Student: The target is the response regulatory domain of ActR, an acid tolerance regulatory protein from Sinorhizobium medicae: SLLIVDDDTAFLRRLARAMEARGFAVEIAESVAEGIAKAKTRPPKHAVIDLRLGDGSGLDVIEAIRGRRDDTRMIVLTGYGNIATAVNAVKLGALDYLAKPADADDILAALIQRP

The starting design is a 64-residue minibinder: SRREKRRILRVLKPIHSRNARKYFAVLRGTDPEGDPSPEETRELGEAVRILDATILELEEELAQ

Predicted starting complex, target first:
């Protein structure tokens, strides 16, 4: 399973379709609140999380996932201006940071990389 | 912990290298993806500096 959290609805839908084509069972969330709710209901095996969301920081979604399971493979997306938050995401266990825009192949490679 | 600091360094160093290479390619006008906006360029430069400072701090902690 893969949870994608991003408030850019067009990007979110395109990425979800691309990752479904690559074999993932995808859930989407457009906000911190929705991301937390889905992480608590069905803790994902993989996550792609935008760190700057309309209702707050994607770090809260990362913490919600970590509160439910410790083996989720997470990558974060954000712009360069939010690198301090991306560093914090890495400290919380994220495997990589990719600057937007990122395509599905780059995201897949980051998700499947060895730790 | 020392193990955790080493893990974080293993993740951050490639991120730093990737962003630094892009930043200096942008400054030289040789970035194949074209020129980002002036604001994006400033943000990329700051990201490189933050990553560099973070890596240095972690390496200093491990040396202690």
């Amino acid at each position: 399973s893969l949870l994608i959290v991003d408030d850019d609805t067009a990007f979110l839908r395109r990425l979800a379709r691309a990752m479904e084509a690559r074999g993932f069972a995808v859930e989407i969330a457009e906000s911190v609140a929705e991301g937390i709710a889905k992480a608590k209901t069905r803790p994902p095996k993989h996550a792609v999380i935008d760190l700057r969301l309309g209702d707050g920081s994607g770090l809260d979604v990362i913490e919600a996932i970590r509160g439910r399971r410790d083996d989720t493979r997470m990558i974060v997306l954000t712009g360069y201006g939010n690198i301090a938050t991306a560093v914090n995401a890495v400290k919380l266990g994220a495997l990589d940071y990719l600057a937007k825009p990122a395509d599905a192949d780059d995201i897949l490679a980051a998700l499947i990389q060895r730790p | 912990s020392r193990r955790e600091k080493r893990r974080i360094l293993r993740v951050l160093k490639p991120i730093h290298s990737r962003n630094a290479r892009k930043y200096f390619a942008v400054l030289r006008g040789t970035d194949p993806e074209g020129d980002p906006s002036p604001e994006e360029t400033r943000e990329l430069g700051e990201a490189v500096r933050i990553l560099d400072a973070t890596i240095l701090e972690l390496e200093e902690e491990l040396a202690q």

Where do they meet?

Tutor: The target offers helical Ile83, Val87, Val90 and Lys91, strand residues Tyr97 and Leu98, and loop residues Tyr80, Gly81, Gly93 to Asp96, and Gln113. The binder faces this site with two helices. All structures and binding effects here are computed predictions, not laboratory measurements.

Student: Suppose A20G and E43Q go into the binder. What happens to binding?

Tutor: Probably little changes, so the starting design remains the current lead. Binder position 20 has no steady target contact as Ala or Gly. On the second helix, Gln43 lies against the target's Tyr80 and Gly81 just as Glu43 does.

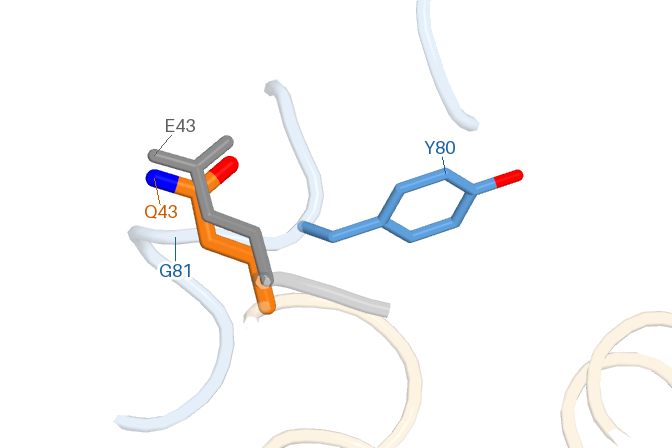
E43Q beside target Tyr80 and Gly81, with the old side chain gray, the new one orange and target residues blue. These views use one predicted model apiece and draw its polar contacts as dashes; only those that persist from model to model count as bonds in the text.

Student: Where does a variant with L12Y and L44W stand against the current lead?

Tutor: Far behind in the predictions. The binder's Leu12 normally rests against target Val87 and Val90, and its Leu44 against Tyr80. The variant cannot be placed reliably, so its contacts are unknown. Either aromatic ring may be too bulky.

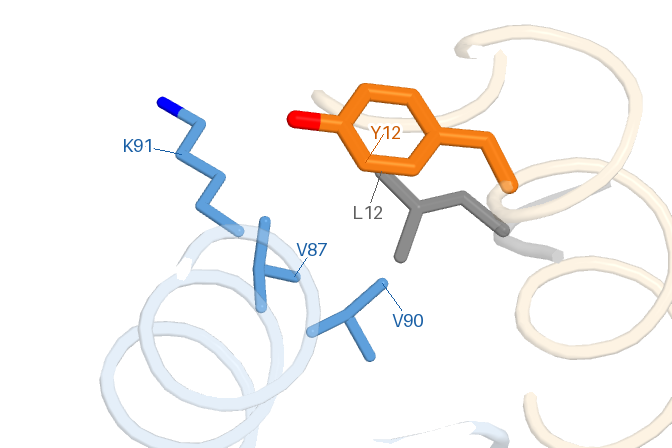
L12Y with target Val87, Val90 and Lys91.

Student: Does A47M compromise recognition of the target?

Tutor: Yes, severely, by prediction. The binder's Ala47 sets its methyl group against target Ile83, while methionine yields no trustworthy arrangement of the complex. I infer that the second helix sits too close here for a long side chain.

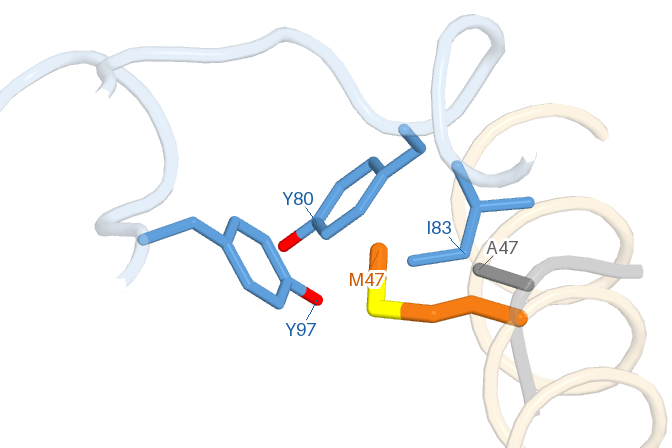
A47M with target Tyr80, Ile83 and Tyr97.

Student: Should I expect N19A with L51Y to boost binding?

Tutor: No, expect a steep decline. The binder's Asn19 only grazes target Tyr80 and Tyr97, while its Leu51 leans on Ile83. The variant's placement is uncertain. Crowding by tyrosine is plausible, but the two mutations cannot be separated.

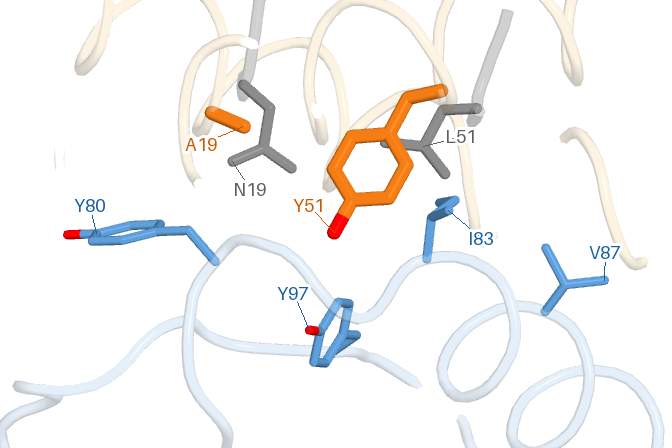
L51Y and N19A with target Tyr80, Ile83, Val87 and Tyr97.

Student: Does I15D reduce binding?

Tutor: Yes, it is predicted to. The binder's Ile15 lies against target Asp96 and Tyr97. Asp15 keeps touching Tyr97 but brings a negative charge near Asp96, and binder Arg18 loses its salt bridge to Asp96 and its hydrogen bond to Tyr97's backbone. Binder residues 7, 8 and 11 gain contacts, but apparently too little to offset the likely repulsion.

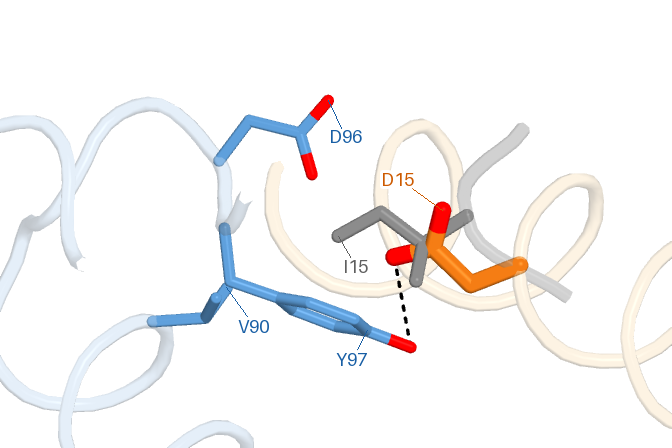
I15D with target Val90, Asp96 and Tyr97.

Student: Suppose we introduce R7Q and L51F. What happens?

Tutor: Binding probably weakens greatly, and no dependable complex emerges. The mutations replace binder Arg7, which hydrogen-bonds to target Val90's backbone, and Leu51, beside Ile83. Both aromatics at position 51 accompany large losses, though neither comes alone.

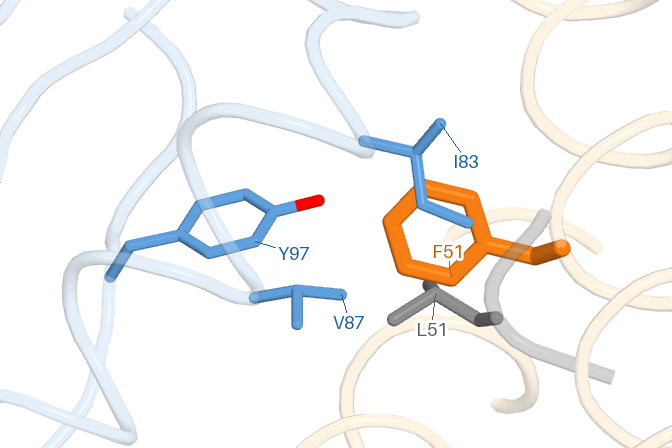
L51F with target Ile83, Val87 and Tyr97.

Student: Where does E43Q alone stand?

Tutor: About level with the current lead in predicted binding, so it is not adopted. Glutamine keeps glutamate's shape and its contacts with target Tyr80 and Gly81, suggesting that the charge matters little.

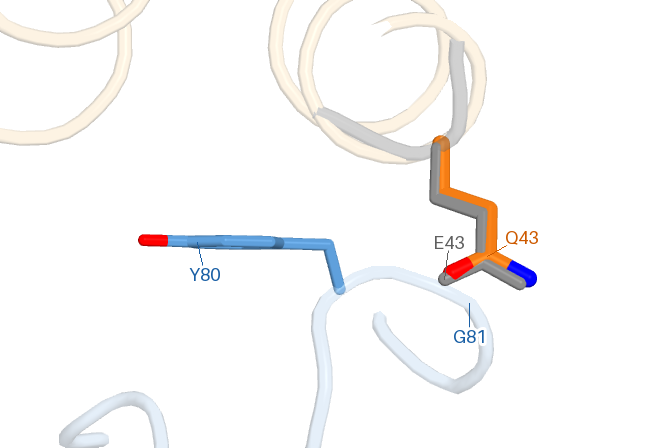
E43Q with target Tyr80 and Gly81.

Student: Does R7Y compromise recognition?

Tutor: Yes, the modelled recognition suffers. The binder's Tyr7 hydrogen-bonds to the backbone of target Gly93 and Ala94, replacing Arg7's bond to Val90. Flexible, positively charged arginine may suit these backbone oxygens better than a rigid ring does.

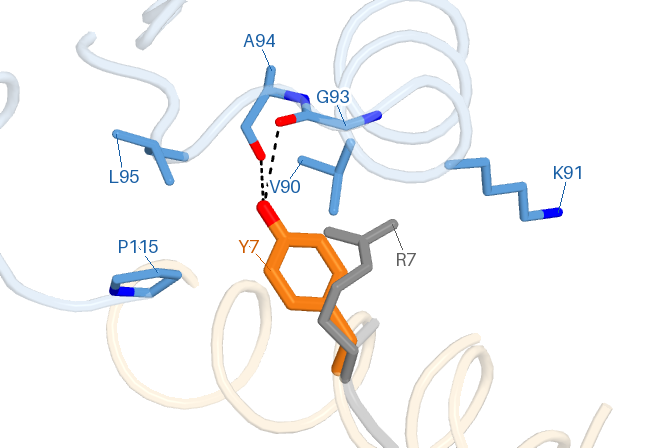
R7Y with target Val90, Lys91, Gly93, Ala94, Leu95 and Pro115.

Student: Should I expect a boost from I8D?

Tutor: Yes, a boost is likely, and this variant becomes the current lead. Like Ile8, the binder's Asp8 lies against target Lys91. Opposite charges may help, although no salt bridge appears. Binder Arg7 also gains backbone hydrogen bonds to target Gly93 and Ala94 and rests against Gly93, while binder Leu12 loses touch with Val87.

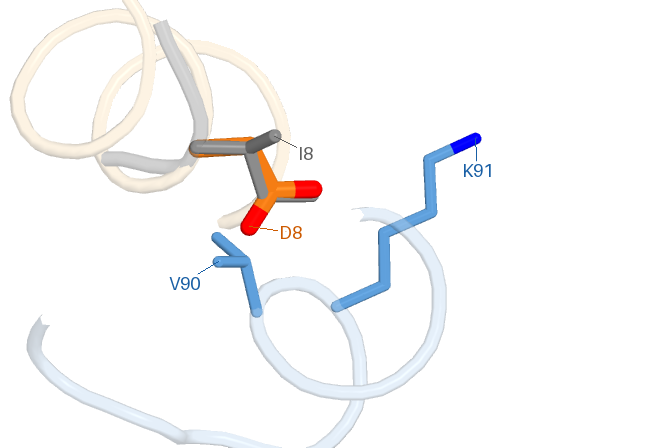
I8D with target Val90 and Lys91.

Student: Do V11Y and E43M together reduce binding?

Tutor: Yes, the predicted drop is large, with no reliable placement. In the current lead, binder Val11 nestles against target Val90 and Leu95, and Glu43 against Tyr80 and Gly81. Tyrosine could overfill valine's space, but methionine may contribute too.

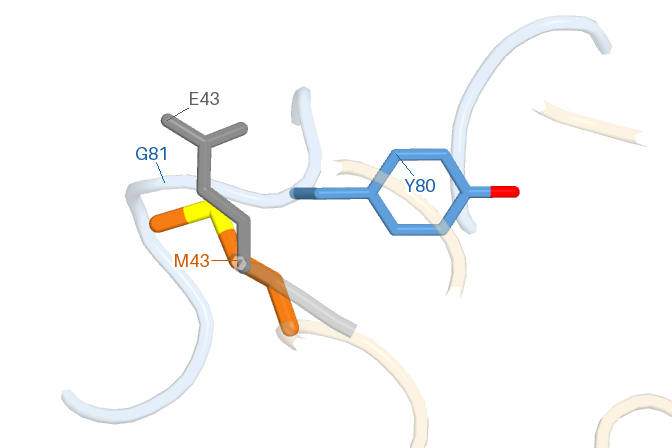
E43M with target Tyr80 and Gly81.

Student: Suppose R7S and V11I are introduced. How does binding respond?

Tutor: It probably weakens sharply. The binder's short Ser7 makes no steady contact, giving up arginine's hydrogen bonds to target Val90, Gly93 and Ala94. Its Ile11 keeps Val90 but loses Leu95, and its Asp8 leaves Lys91. This end of the first helix seems to loosen, through either mutation or both.

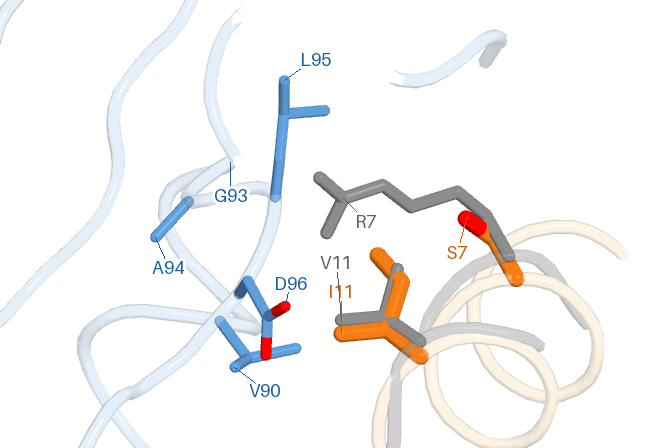
V11I and R7S with target Val90, Gly93, Ala94, Leu95 and Asp96.

Student: Where does the variant with P14R and N19V stand?

Tutor: Ahead in predicted binding, so it is the current lead, keeping Asp8. Binder Pro14 has no steady contact, whereas Arg14 hydrogen-bonds to target Gln113 and Leu95's backbone. Removing proline may also steady the first helix. Binder Val19 settles against target Tyr80, which Asn19 only brushes. Elsewhere, binder Leu12 regains Val87 and Lys22 loses Tyr80. Either mutation could account for the gain.

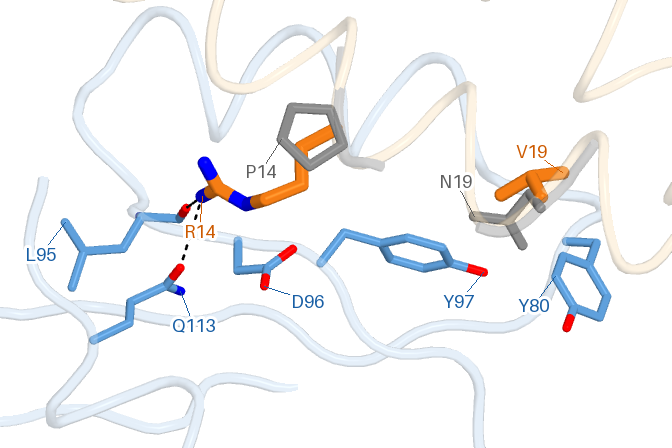
P14R and N19V with target Tyr80, Leu95, Asp96, Tyr97 and Gln113.

Student: Does E43Q compromise recognition in this background?

Tutor: No, predicted recognition is essentially unaffected, and the current lead stays. Either side chain again meets target Tyr80 and Gly81.

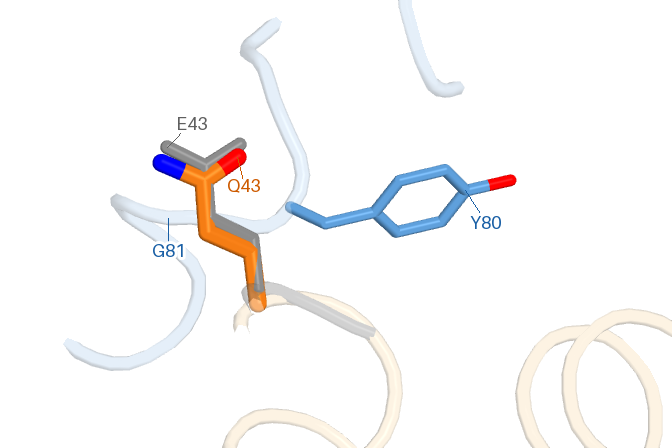
E43Q next to target Tyr80 and Gly81.

Student: Should I expect D8I with V19L to boost binding?

Tutor: Yes, a boost is likely, and both pass into the current lead. The binder's longer Leu19 reaches target Tyr97 as well as Tyr80, and its Lys22 returns to Tyr80. Binder Ile8 still meets Lys91, while Arg7 loses its hydrogen bond to Gly93. Since aspartate earlier outperforms isoleucine at position 8, I suspect leucine drives the gain, but no variant isolates it.

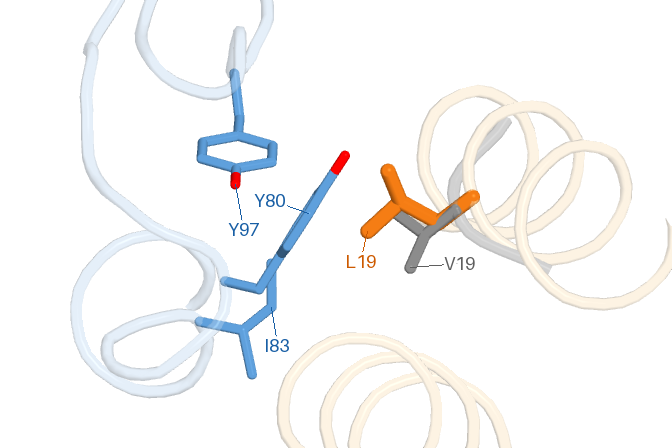
V19L with target Tyr80, Ile83 and Tyr97.

Student: Do I8T and L19F reduce binding?

Tutor: Yes, a reduction is predicted. The binder's smaller Thr8 only skims target Val90 and Lys91, where Ile8 rests against Lys91. Its Phe19 touches Tyr80 and Tyr97 as leucine does. Looser contact at position 8 or an awkward ring at 19 could be responsible.

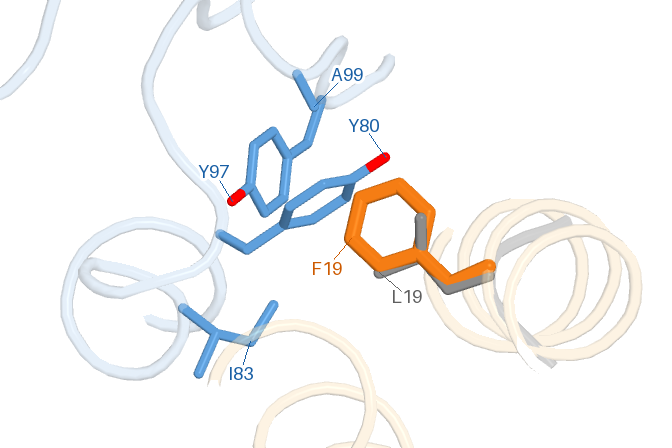
L19F with target Tyr80, Ile83, Tyr97 and Ala99.

Student: Suppose R7P and A47S go in. What happens to binding?

Tutor: It probably weakens. Binder Pro7 makes no steady contact, losing arginine's hydrogen bond to target Val90, and proline can distort a helix. Binder Ser47 stays against Ile83 and adds a hydrogen bond to Tyr80's backbone. Position 7 is the likelier cause, though serine's own effect is unknown.

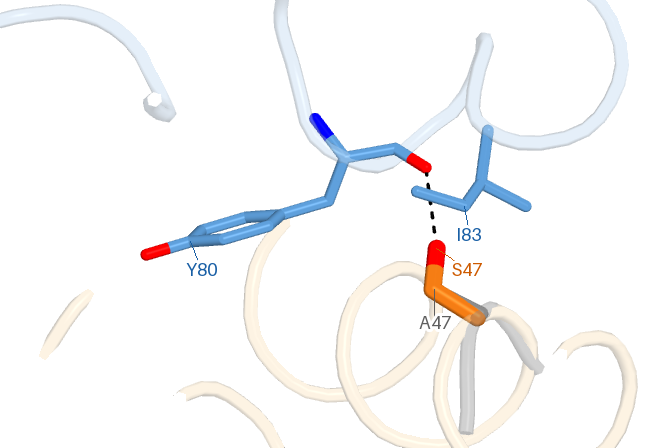
A47S with target Tyr80 and Ile83.

Student: Where does L19F with I50R stand?

Tutor: Behind the current lead, by prediction. Binder Phe19 adds target Ala99 to Tyr80 and Tyr97, and binder Arg50 touches Ala84 as well as Ile50's partner, Ile83. These wider contacts do not explain the decline. A charge beside hydrophobic Ile83 may be costly, or the ring may fit poorly.

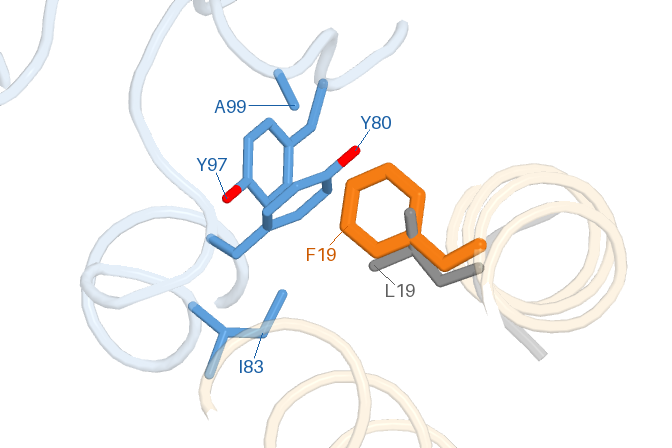
L19F alongside target Tyr80, Ile83, Tyr97 and Ala99.

Student: Which design is best overall?

Tutor: The one reached through D8I and V19L. With Ile8 restored, it differs from the start only by P14R and N19L. Its modelled interface is confident, and its predicted binding is far better: SRREKRRILRVLKRIHSRLARKYFAVLRGTDPEGDPSPEETRELGEAVRILDATILELEEELAQ

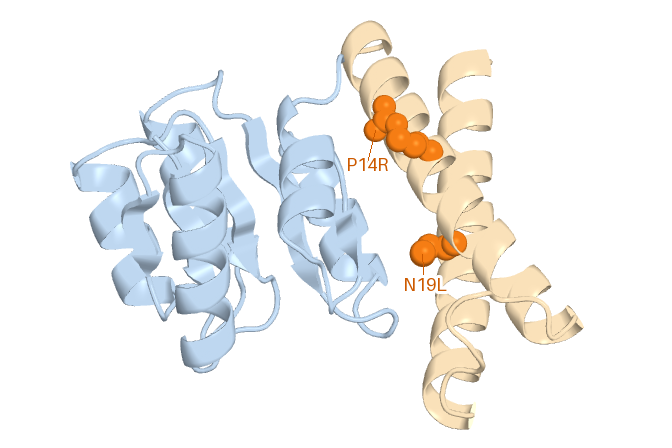
The final complex, with the target pale blue, the binder pale orange and side chains differing from the start as orange spheres.

Student: So what does this target want from a binder?

Tutor: The predictions favor a hydrophobic face supported by arginines. On the binder's first helix, Val11 and Leu12 cover the target patch of Val87, Val90 and Leu95, while Ile15 meets Tyr97 and Leu19 spans Tyr80 and Tyr97. Binder Arg7, Arg14 and Arg18 bond to the target backbone at Val90, Leu95 and Tyr97 respectively, with Arg14 also reaching Gln113 and Arg18 pairing with Asp96. Binder position 8, beside target Lys91, accommodates isoleucine or aspartate.

On the second helix, they favor keeping small Ala47 and aliphatic Ile50 and Leu51 around target Ile83, with Leu44 against Tyr80. Binder position 43 takes glutamate or glutamine.

The clearest things to avoid are a negative charge at binder position 15, a long side chain at 47 and replacing Arg7. Aromatics at binder positions 11, 12, 19, 44 and 51 also accompany predicted losses, though always alongside another mutation.